Q: The target is a DUF192 domain-containing protein from Bacteriovorax sp. Seq25_V: MNINISKPSHLLTIFLCIFFNTLDVNAQFLNSSRGSSELIAPNGHIISVSFAISNEEKTKGLSGLHPSKMKFNEGLFFVYNNMSSKTFWMPNTYFNLDIIFLDLNMKVVGLEKNVQHFKGREPIKSIPVTPTYYSAHVLELHAGEADKYKIELGSVLKWKKYPYFLSRPHSP

The starting design is a 76-residue minibinder: GQPQDFNVNQSPEKLKSQAEQAKKMSEETDDPELKDLFLELYEILMKLAKKTPEEREKYKSKVNKIRAQTLYKLQQ

Predicted complex (target, then binder):
Amino acid sequence: MNINISKPSHLLTIFLCIFFNTLDVNAQFLNSSRGSSELIAPNGHIISVSFAISNEEKTKGLSGLHPSKMKFNEGLFFVYNNMSSKTFWMPNTYFNLDIIFLDLNMKVVGLEKNVQHFKGREPIKSIPVTPTYYSAHVLELHAGEADKYKIELGSVLKWKKYPYFLSRPHSP
Amino acid sequence: GQPQDFNVNQSPEKLKSQAEQAKKMSEETDDPELKDLFLELYEILMKLAKKTPEEREKYKSKVNKIRAQTLYKLQQ
């Protein structure tokens, strides 16, 4: 049986045009060159992270990923070079997450443990959503990993090597 | 994940224009869930057009959520 490949709807195209910026040339360049990096957790353990930098990557997050495709020592690090209000959500996210909200100094300012998965068959308003945190970066891990790493409110995460595409915070 | 942040610094006229387009899109769909999302977007943007950028900041997460839900539904 042939699968119909549908085109984006007329409404989708209009909606993107009106409500979203759709070009991010710098993110395409960074995405092609950055690879993964290593964070040092409060207990000294290493977290291997890949990055979500472009708007498309941030919107996608871990959606569609089978849980066996992300190891328990791995995470997805969302890059935001400025503090702002953040609310994260779980569309088509097939396993529970710990979601860690970080300021520009990599200090944990928000921590949501065991955020429930969502397999995309329920009413859209039932998609799990975190409370709002005023933060910069966000880190998504398998549920339980924050406890394993001893990550708590006020914890400071450190880079083994500072990624060149992150803005360094200014001292007071 | 989270989509692109809502820009709180838009003019009231721009926000009202976006709101009216959301309302028009609600009239162009037969999907009740999508219609409700467009109407929610209409209502919040009309509300924010009456507020300063500083006041709008506390609603940014709610606007982001409605926009993300709408985009997700449109992509299904």
């Amino acid at each position: 049986m042939n699968i119909n490949i549908s085109k984006p709807s007329h409404l989708l195209t209009i909606f993107l045009c009106i409500f979203f910026n759709t070009l991010d040339v710098n993110a395409q360049f960074l995405n092609s060159s950055r690879g993964s990096s290593e964070l040092i957790a409060p207990n000294g353990h290493i977290i291997s992270v890949s990055f979500a930098i472009s708007n498309e990557e941030k919107t996608k997050g871990l959606s569609g990923l089978h849980p066996s495709k992300m190891k328990f020592n791995e995470g997805l690090f969302f890059v935001y070079n400025n503090m702002s209000s953040k609310t994260f959500w779980m569309p088509n996210t097939y396993f529970n997450l710990d979601i860690i909200f970080l300021d520009l100094n990599m200090k944990v300012v928000g921590l949501e443990k065991n955020v429930q998965h969502f397999k995309g068959r329920e009413p859209i308003k039932s998609i799990p959503v975190t409370p709002t945190y005023y933060s910069a970066h966000v880190l998504e891990l398998h549920a339980g990993e924050a406890d394993k790493y001893k990550i708590e409110l006020g914890s400071v995460l450190k880079w083994k090597k500072y990624p060149y595409f992150l803005s360094r915070p200014h001292s007071p | 994940g989270q989509p692109q942040d809502f820009n709180v610094n838009q003019s009231p006229e721009k926000l009202k224009s976006q709101a009216e387009q959301a309302k028009k899109m609600s009239e162009e769909t037969d999907d009740p869930e999508l219609k409700d999302l467009f109407l929610e977007l209409y209502e919040i943007l009309m509300k924010l057009a009456k507020k300063t950028p500083e006041e709008r900041e506390k609603y940014k997460s709610k606007v982001n959520k409605i926009r993300a839900q709408t985009l997700y539904k449109l992509q299904q």

Where do they meet?

A: The binder's three helices cover a hydrophobic helical stretch of the target, including Phe15, Phe19 and Phe20, and reach target Trp89 and Ile124. The binder's N-terminal loop lies along the target strand bearing Thr87 and Trp89. Every structure and outcome here is computed, not measured. Each round makes substitutions in the reference, the best binder so far.

Q: What comes of glutamate 28 to alanine, leucine 45 to isoleucine and alanine 68 to lysine?

A: Computed binding goes down, and no reliable pose emerges. Binder Ala68 rests against target Trp89, where a charge may fit poorly, while the other two original residues only graze the target. The cause cannot be isolated.

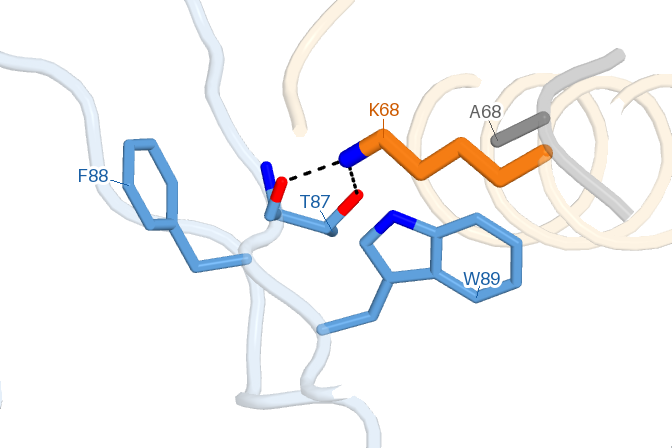
Alanine 68 to lysine near target Thr87 and Trp89, with the old side chain gray, the new one orange and target residues blue. These views use one predicted model apiece and draw its polar contacts as dashes; some don't hold up in repeat predictions, and the text doesn't count them.

Q: And glutamine 18 to lysine, lysine 50 to glycine and serine 61 to aspartate?

A: Predicted affinity increases, making this the reference. Binder Lys18 still lies against target Ile18 and Phe19, though a hydrogen bond is lost. Binder Asp61 trades serine's hydrogen bonds to target Thr87 and Thr132 for contact with Pro131, and position 50 has no steady partner. The binder's N-terminal loop also rearranges, so the gain has no clear source.

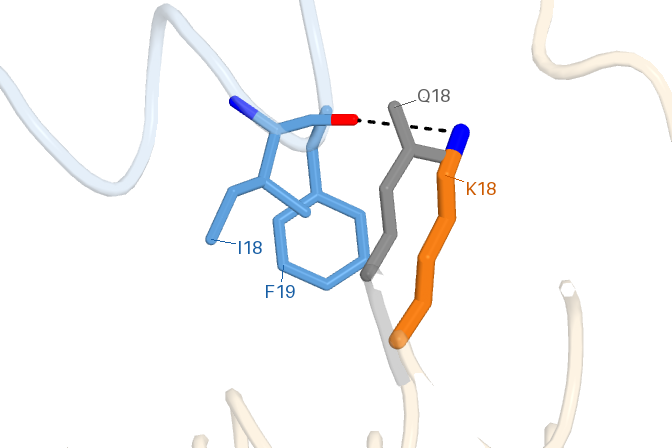
Glutamine 18 to lysine beside target Ile18 and Phe19.

Q: How about glutamine 4 to asparagine, phenylalanine 38 to aspartate and glutamine 75 to phenylalanine?

A: Computed binding holds steady, so the reference stays. The three positions lose their contacts with target Asn21 and Thr22, Phe15, and Leu12, respectively. The pose shifts, and new backbone hydrogen bonds from the binder's first two residues may compensate.

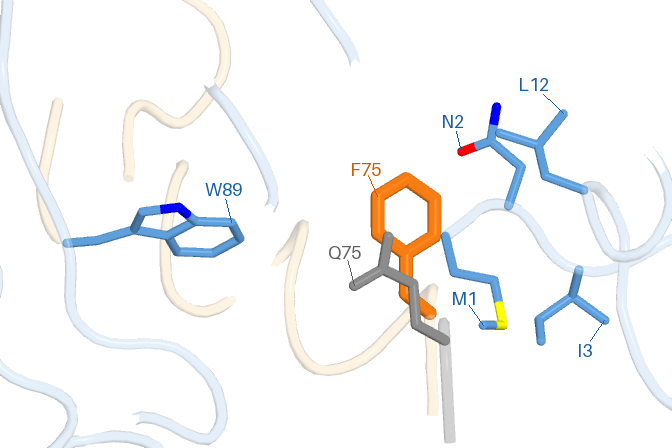
Glutamine 75 to phenylalanine, with target Ile3, Leu12 and Trp89.

Q: What about aspartate 5 to methionine, glutamate 28 to glutamine and glutamate 40 to lysine?

A: The set is predicted to destabilize the complex and is dropped. Binder Met5 touches more of the target strand but loses aspartate's hydrogen bond to Ser85, while position 28 still just brushes target Leu11. Reversing the charge at binder position 40 breaks its salt bridge with target Lys125, a plausible cost.

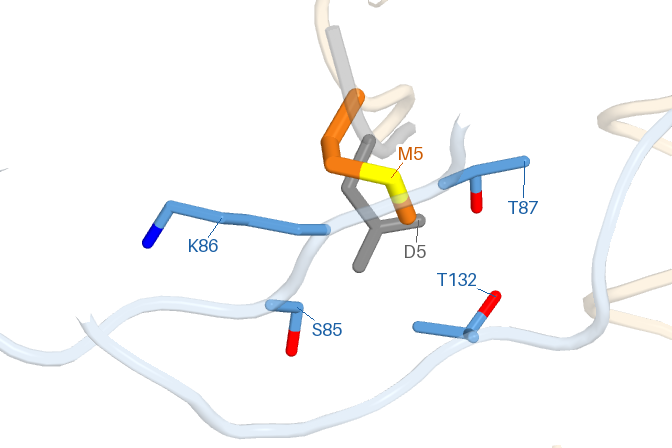
Aspartate 5 to methionine near target Ser85, Lys86, Thr87 and Thr132.

Q: Phenylalanine 38 to methionine with tyrosine 72 to methionine?

A: Predicted affinity decreases sharply, leaving no trustworthy pose. In the reference, binder Tyr72 nestles among target Trp89, Pro91, Phe118, Ile124 and Ile127 and hydrogen-bonds to Asn92. Methionine offers neither ring nor hydroxyl. Since losing binder Phe38 is tolerated in the earlier round, the tyrosine is the likelier cause.

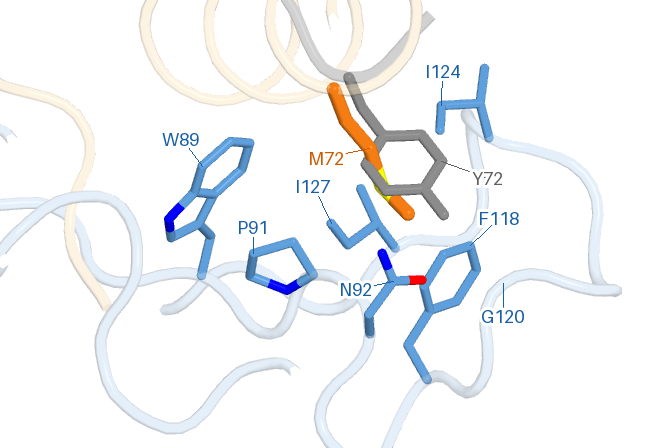
Tyrosine 72 to methionine among target Trp89, Pro91, Asn92, Phe118 and Ile124.

Q: Methionine 25 to tryptophan with alanine 68 to glutamine?

A: This is computed to be strongly unfavorable, again without a dependable pose. Flexible binder Met25 fits against target Leu11, Phe15 and Phe19, where a rigid indole might be crowded. Glutamine also brings a polar group toward target Trp89. Either could matter.

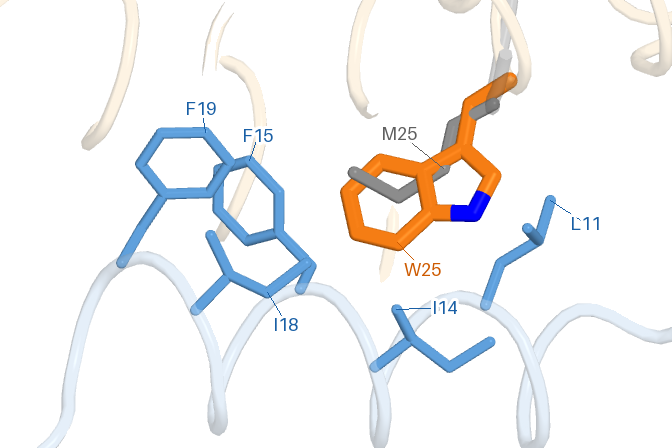
Methionine 25 to tryptophan near target Leu11, Phe15 and Phe19, with the variant laid onto the earlier pose.

Q: What follows from aspartate 5 to arginine, glutamate 33 to aspartate and leucine 41 to alanine?

A: Computed binding goes down steeply. Binder Arg5 loses the hydrogen bond to target Ser85, the shorter Asp33 hardly reaches target Ile124, and Ala41 keeps target Phe19 but loses Phe15. Thinner coverage of these hydrophobic side chains probably contributes.

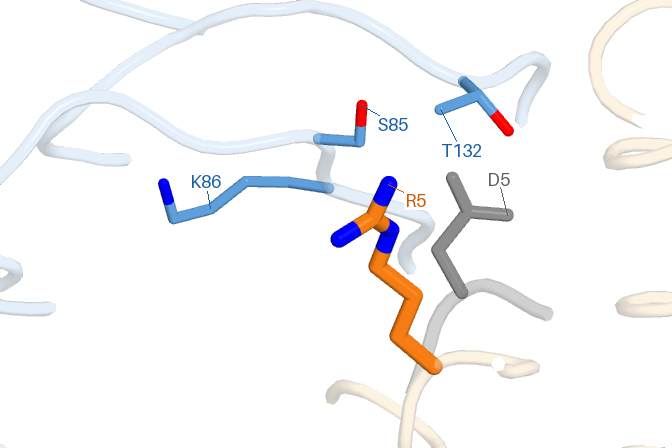
Aspartate 5 to arginine near target Ser85, Lys86 and Thr132.

Q: And glycine 1 to alanine with glutamine 69 to arginine?

A: They are expected to hurt. The binder's first residue exchanges its backbone pairing with target Thr59 for pairing with Trp89 and a bond to Glu140. Binder Arg69 keeps target Ile124 but loses glutamine's hydrogen bond to the backbone of Lys125, whose positive charge may repel it.

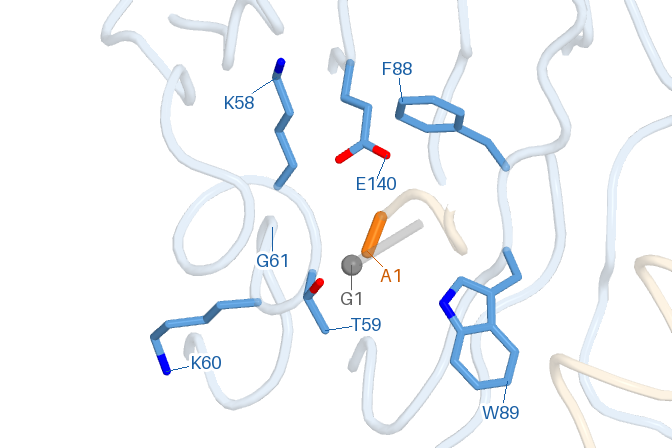
Glycine 1 to alanine near target Thr59, Trp89 and Glu140.

Q: What if glycine 1 to alanine comes with lysine 60 to isoleucine and lysine 65 to glutamine?

A: Predicted affinity decreases. Binder Ala1 fits against target Thr59, Trp89 and Pro91, but Ile60 scarcely reaches target Thr132, and Gln65 loses lysine's faint contacts around target Val129. The alanine is common to both rounds, though never tested alone.

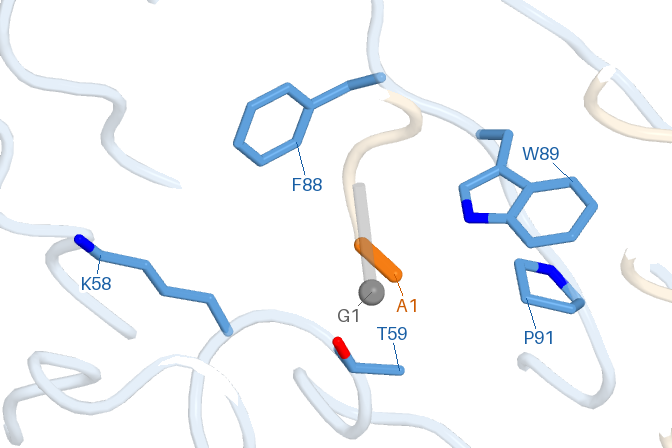
Glycine 1 to alanine beside target Thr59, Trp89 and Pro91.

Q: Lysine 60 to glutamate with alanine 68 to methionine?

A: Predicted affinity is about the same, and neither is kept. Binder Glu60 still touches target Thr132, and Met68 extends beyond target Trp89 to Thr87 and Val129. Hydrogen bonds lost from the binder's N-terminal loop may offset that extra contact.

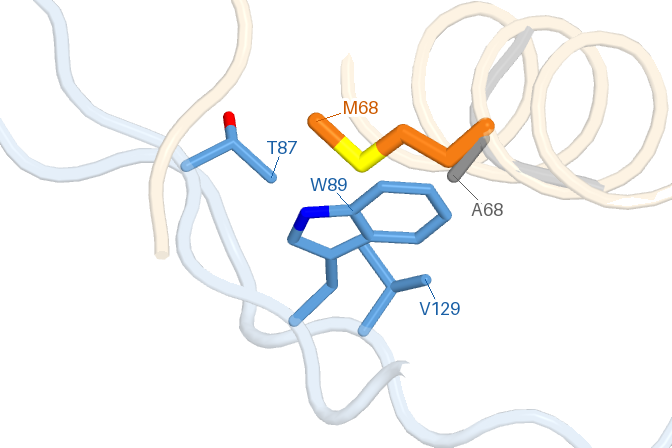
Alanine 68 to methionine beside target Thr87, Trp89 and Val129.

Q: How do glycine 1 to glutamate, glutamate 28 to aspartate and asparagine 64 to aspartate fare?

A: They are computed to be unfavorable. Binder Glu1 loses glycine's backbone bonds to target Thr59 and Trp89. Binder Asp64 loses asparagine's hydrogen bonds to target Thr87 and Thr132, perhaps because a carboxylate cannot donate them. Position 28 remains peripheral.

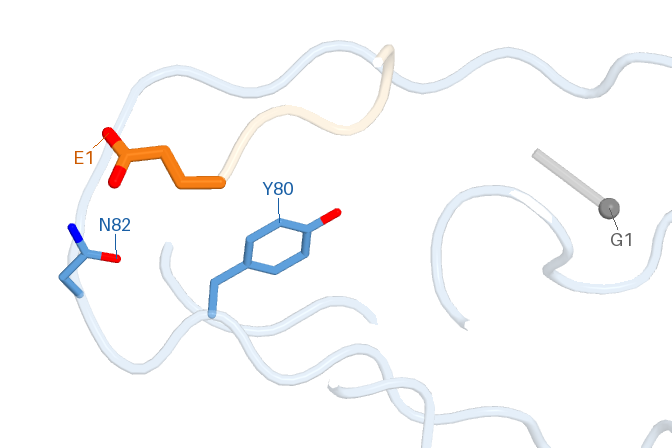
Glycine 1 to glutamate near target Tyr80 and Asn82, with the old binder laid onto the new pose.

Q: Proline 3 to leucine with alanine 68 to tyrosine?

A: The pair is predicted to stabilize the complex and becomes the reference. Unlike proline, leucine has a backbone NH, and binder Leu3 now pairs with the backbone of target Thr87. Binder Gly1 and Gln2 pair with target Trp89 and Lys58, while Tyr68 touches target Phe20 as well as Trp89. Either substitution could supply the gain.

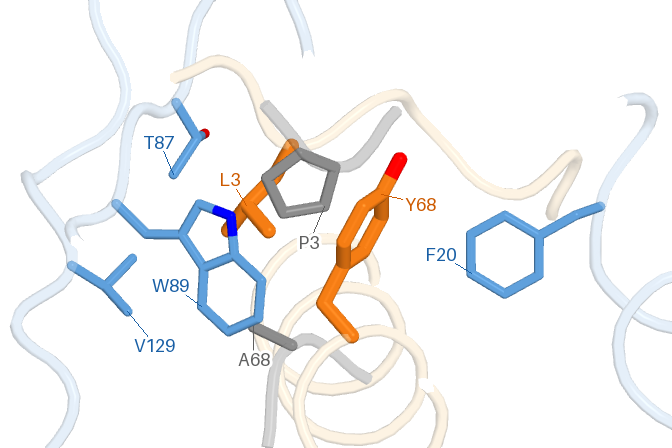
Proline 3 to leucine and alanine 68 to tyrosine around target Phe20, Thr87 and Trp89.

Q: Then leucine 3 to asparagine with arginine 67 to glutamate?

A: Computed binding goes down heavily, with no credible pose. Binder Leu3 offers a nonpolar surface to target Trp89, which asparagine cannot match. Binder Arg67 lies against target Phe20 and hydrogen-bonds to the backbone of Phe19, presumably as a donor, a role glutamate cannot fill.

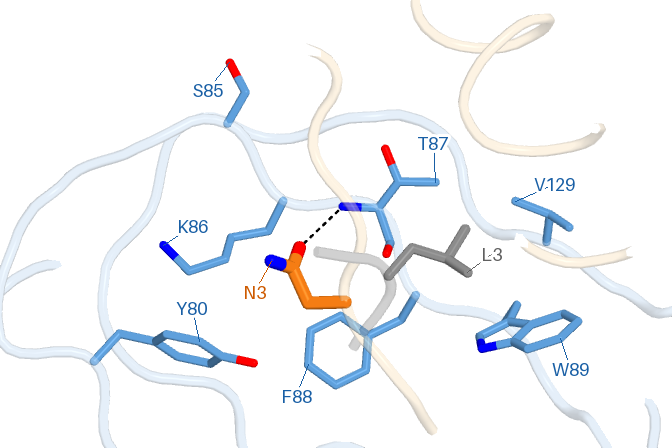
Leucine 3 to asparagine near target Thr87, Phe88 and Trp89.

Q: Glycine 1 to aspartate with lysine 18 to arginine?

A: These are expected to hurt badly, and the pose becomes uncertain. Binder Gly1 pairs with the backbone of target Trp89, and Lys18 lies against target Ile18 and Phe19. Arginine preserves the charge, so suspicion leans toward the acidic first residue.

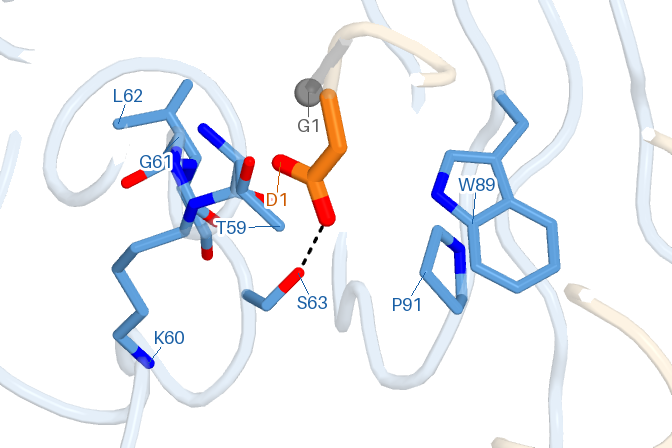
Glycine 1 to aspartate near target Thr59, Gly61 and Trp89.

Q: What about glutamate 43 to aspartate with tyrosine 68 to alanine?

A: Computed binding goes up substantially, giving a new reference. Binder position 43 has no steady target contact either way. Restored Ala68 touches only target Trp89, while binder Leu3 gains target Phe20, Leu71 gains Trp89 and Asn64 hydrogen-bonds to Thr132. Removing the ring may let these neighbors settle, suggesting that Leu3 drives the earlier gain, though Asp43 could also contribute here.

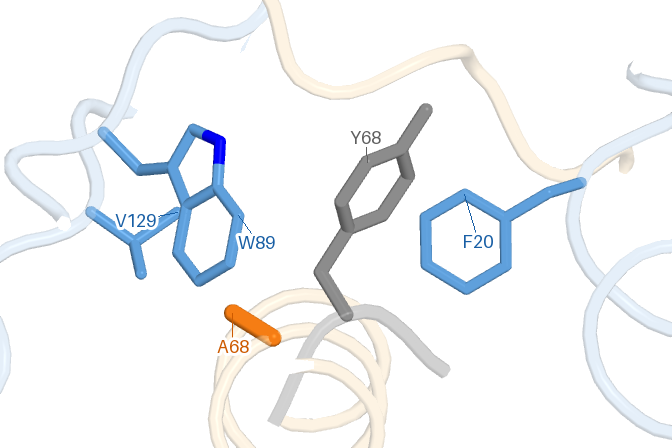
Tyrosine 68 to alanine beside target Phe20, Trp89 and Val129.

Q: Glutamine 2 to isoleucine with lysine 60 to threonine?

A: Computed binding is essentially unchanged, so the reference stands. Binder Ile2 loses the hydrogen bond to target Tyr80 but keeps backbone pairing with Lys58 and adds a backbone bond to Trp89. Binder Thr60 only skims target Thr132. The backbone at position 2 may matter more than its side chain.

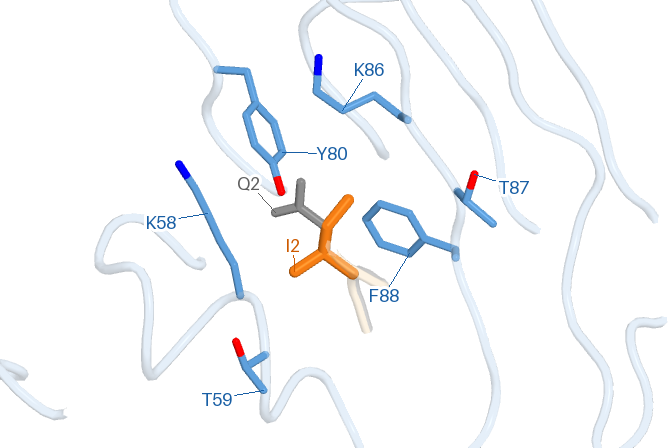
Glutamine 2 to isoleucine near target Lys58, Tyr80 and Phe88.

Q: And glycine 1 to isoleucine with glutamine 69 to lysine?

A: Predicted affinity decreases. Binder Ile1 keeps its backbone bonds and adds contact with target Thr59, Gly61 and Pro91. However, binder Lys69 loses the hydrogen bond to target Lys125, and binder Glu40's salt bridge to that lysine disappears. As with arginine, a positive charge here may be unwelcome.

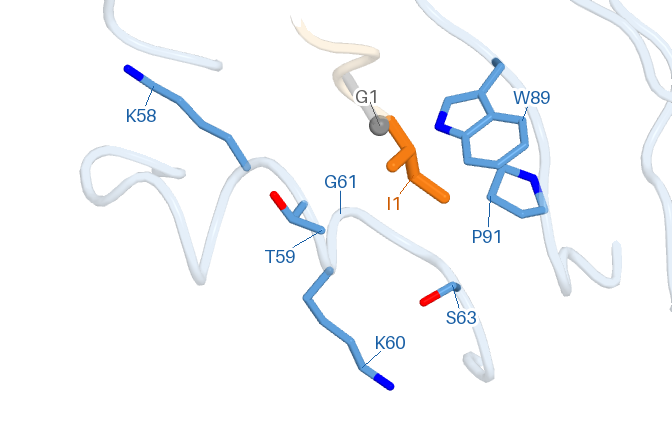
Glycine 1 to isoleucine among target Thr59, Gly61, Trp89 and Pro91.

Q: Which design is best overall?

A: The one carrying proline 3 to leucine, glutamine 18 to lysine, glutamate 43 to aspartate, lysine 50 to glycine and serine 61 to aspartate. Its predicted affinity is far above the start's, with a confidently modelled interface.

Its sequence is: GQLQDFNVNQSPEKLKSKAEQAKKMSEETDDPELKDLFLELYDILMKLAGKTPEEREKYKDKVNKIRAQTLYKLQQ

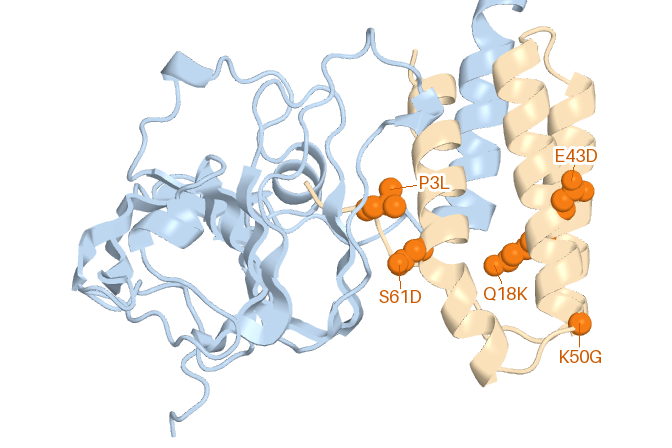
The final complex, with the target pale blue, the binder pale orange and side chains that differ from the start as orange spheres.

Q: What does this target want from a binder?

A: The predictions favor an N-terminal loop that pairs with the target's backbone, with glycine at binder position 1 and leucine at 3. They favor nonpolar binder Met25, Leu41, Leu71 and Leu74 over the target's hydrophobic helical stretch, small Ala68 against target Trp89, and aromatic Tyr72 reaching target Asn92. Binder Asn64, Arg67 and Gln69 supply hydrogen bonds, and acidic Glu40 meets target Lys125.

They disfavor replacing binder Gly1, putting positive charge at binder positions 40 or 69, acids at 64 or 67, and long polar side chains at 68. Because the substitutions come in groups, each preference remains an inference.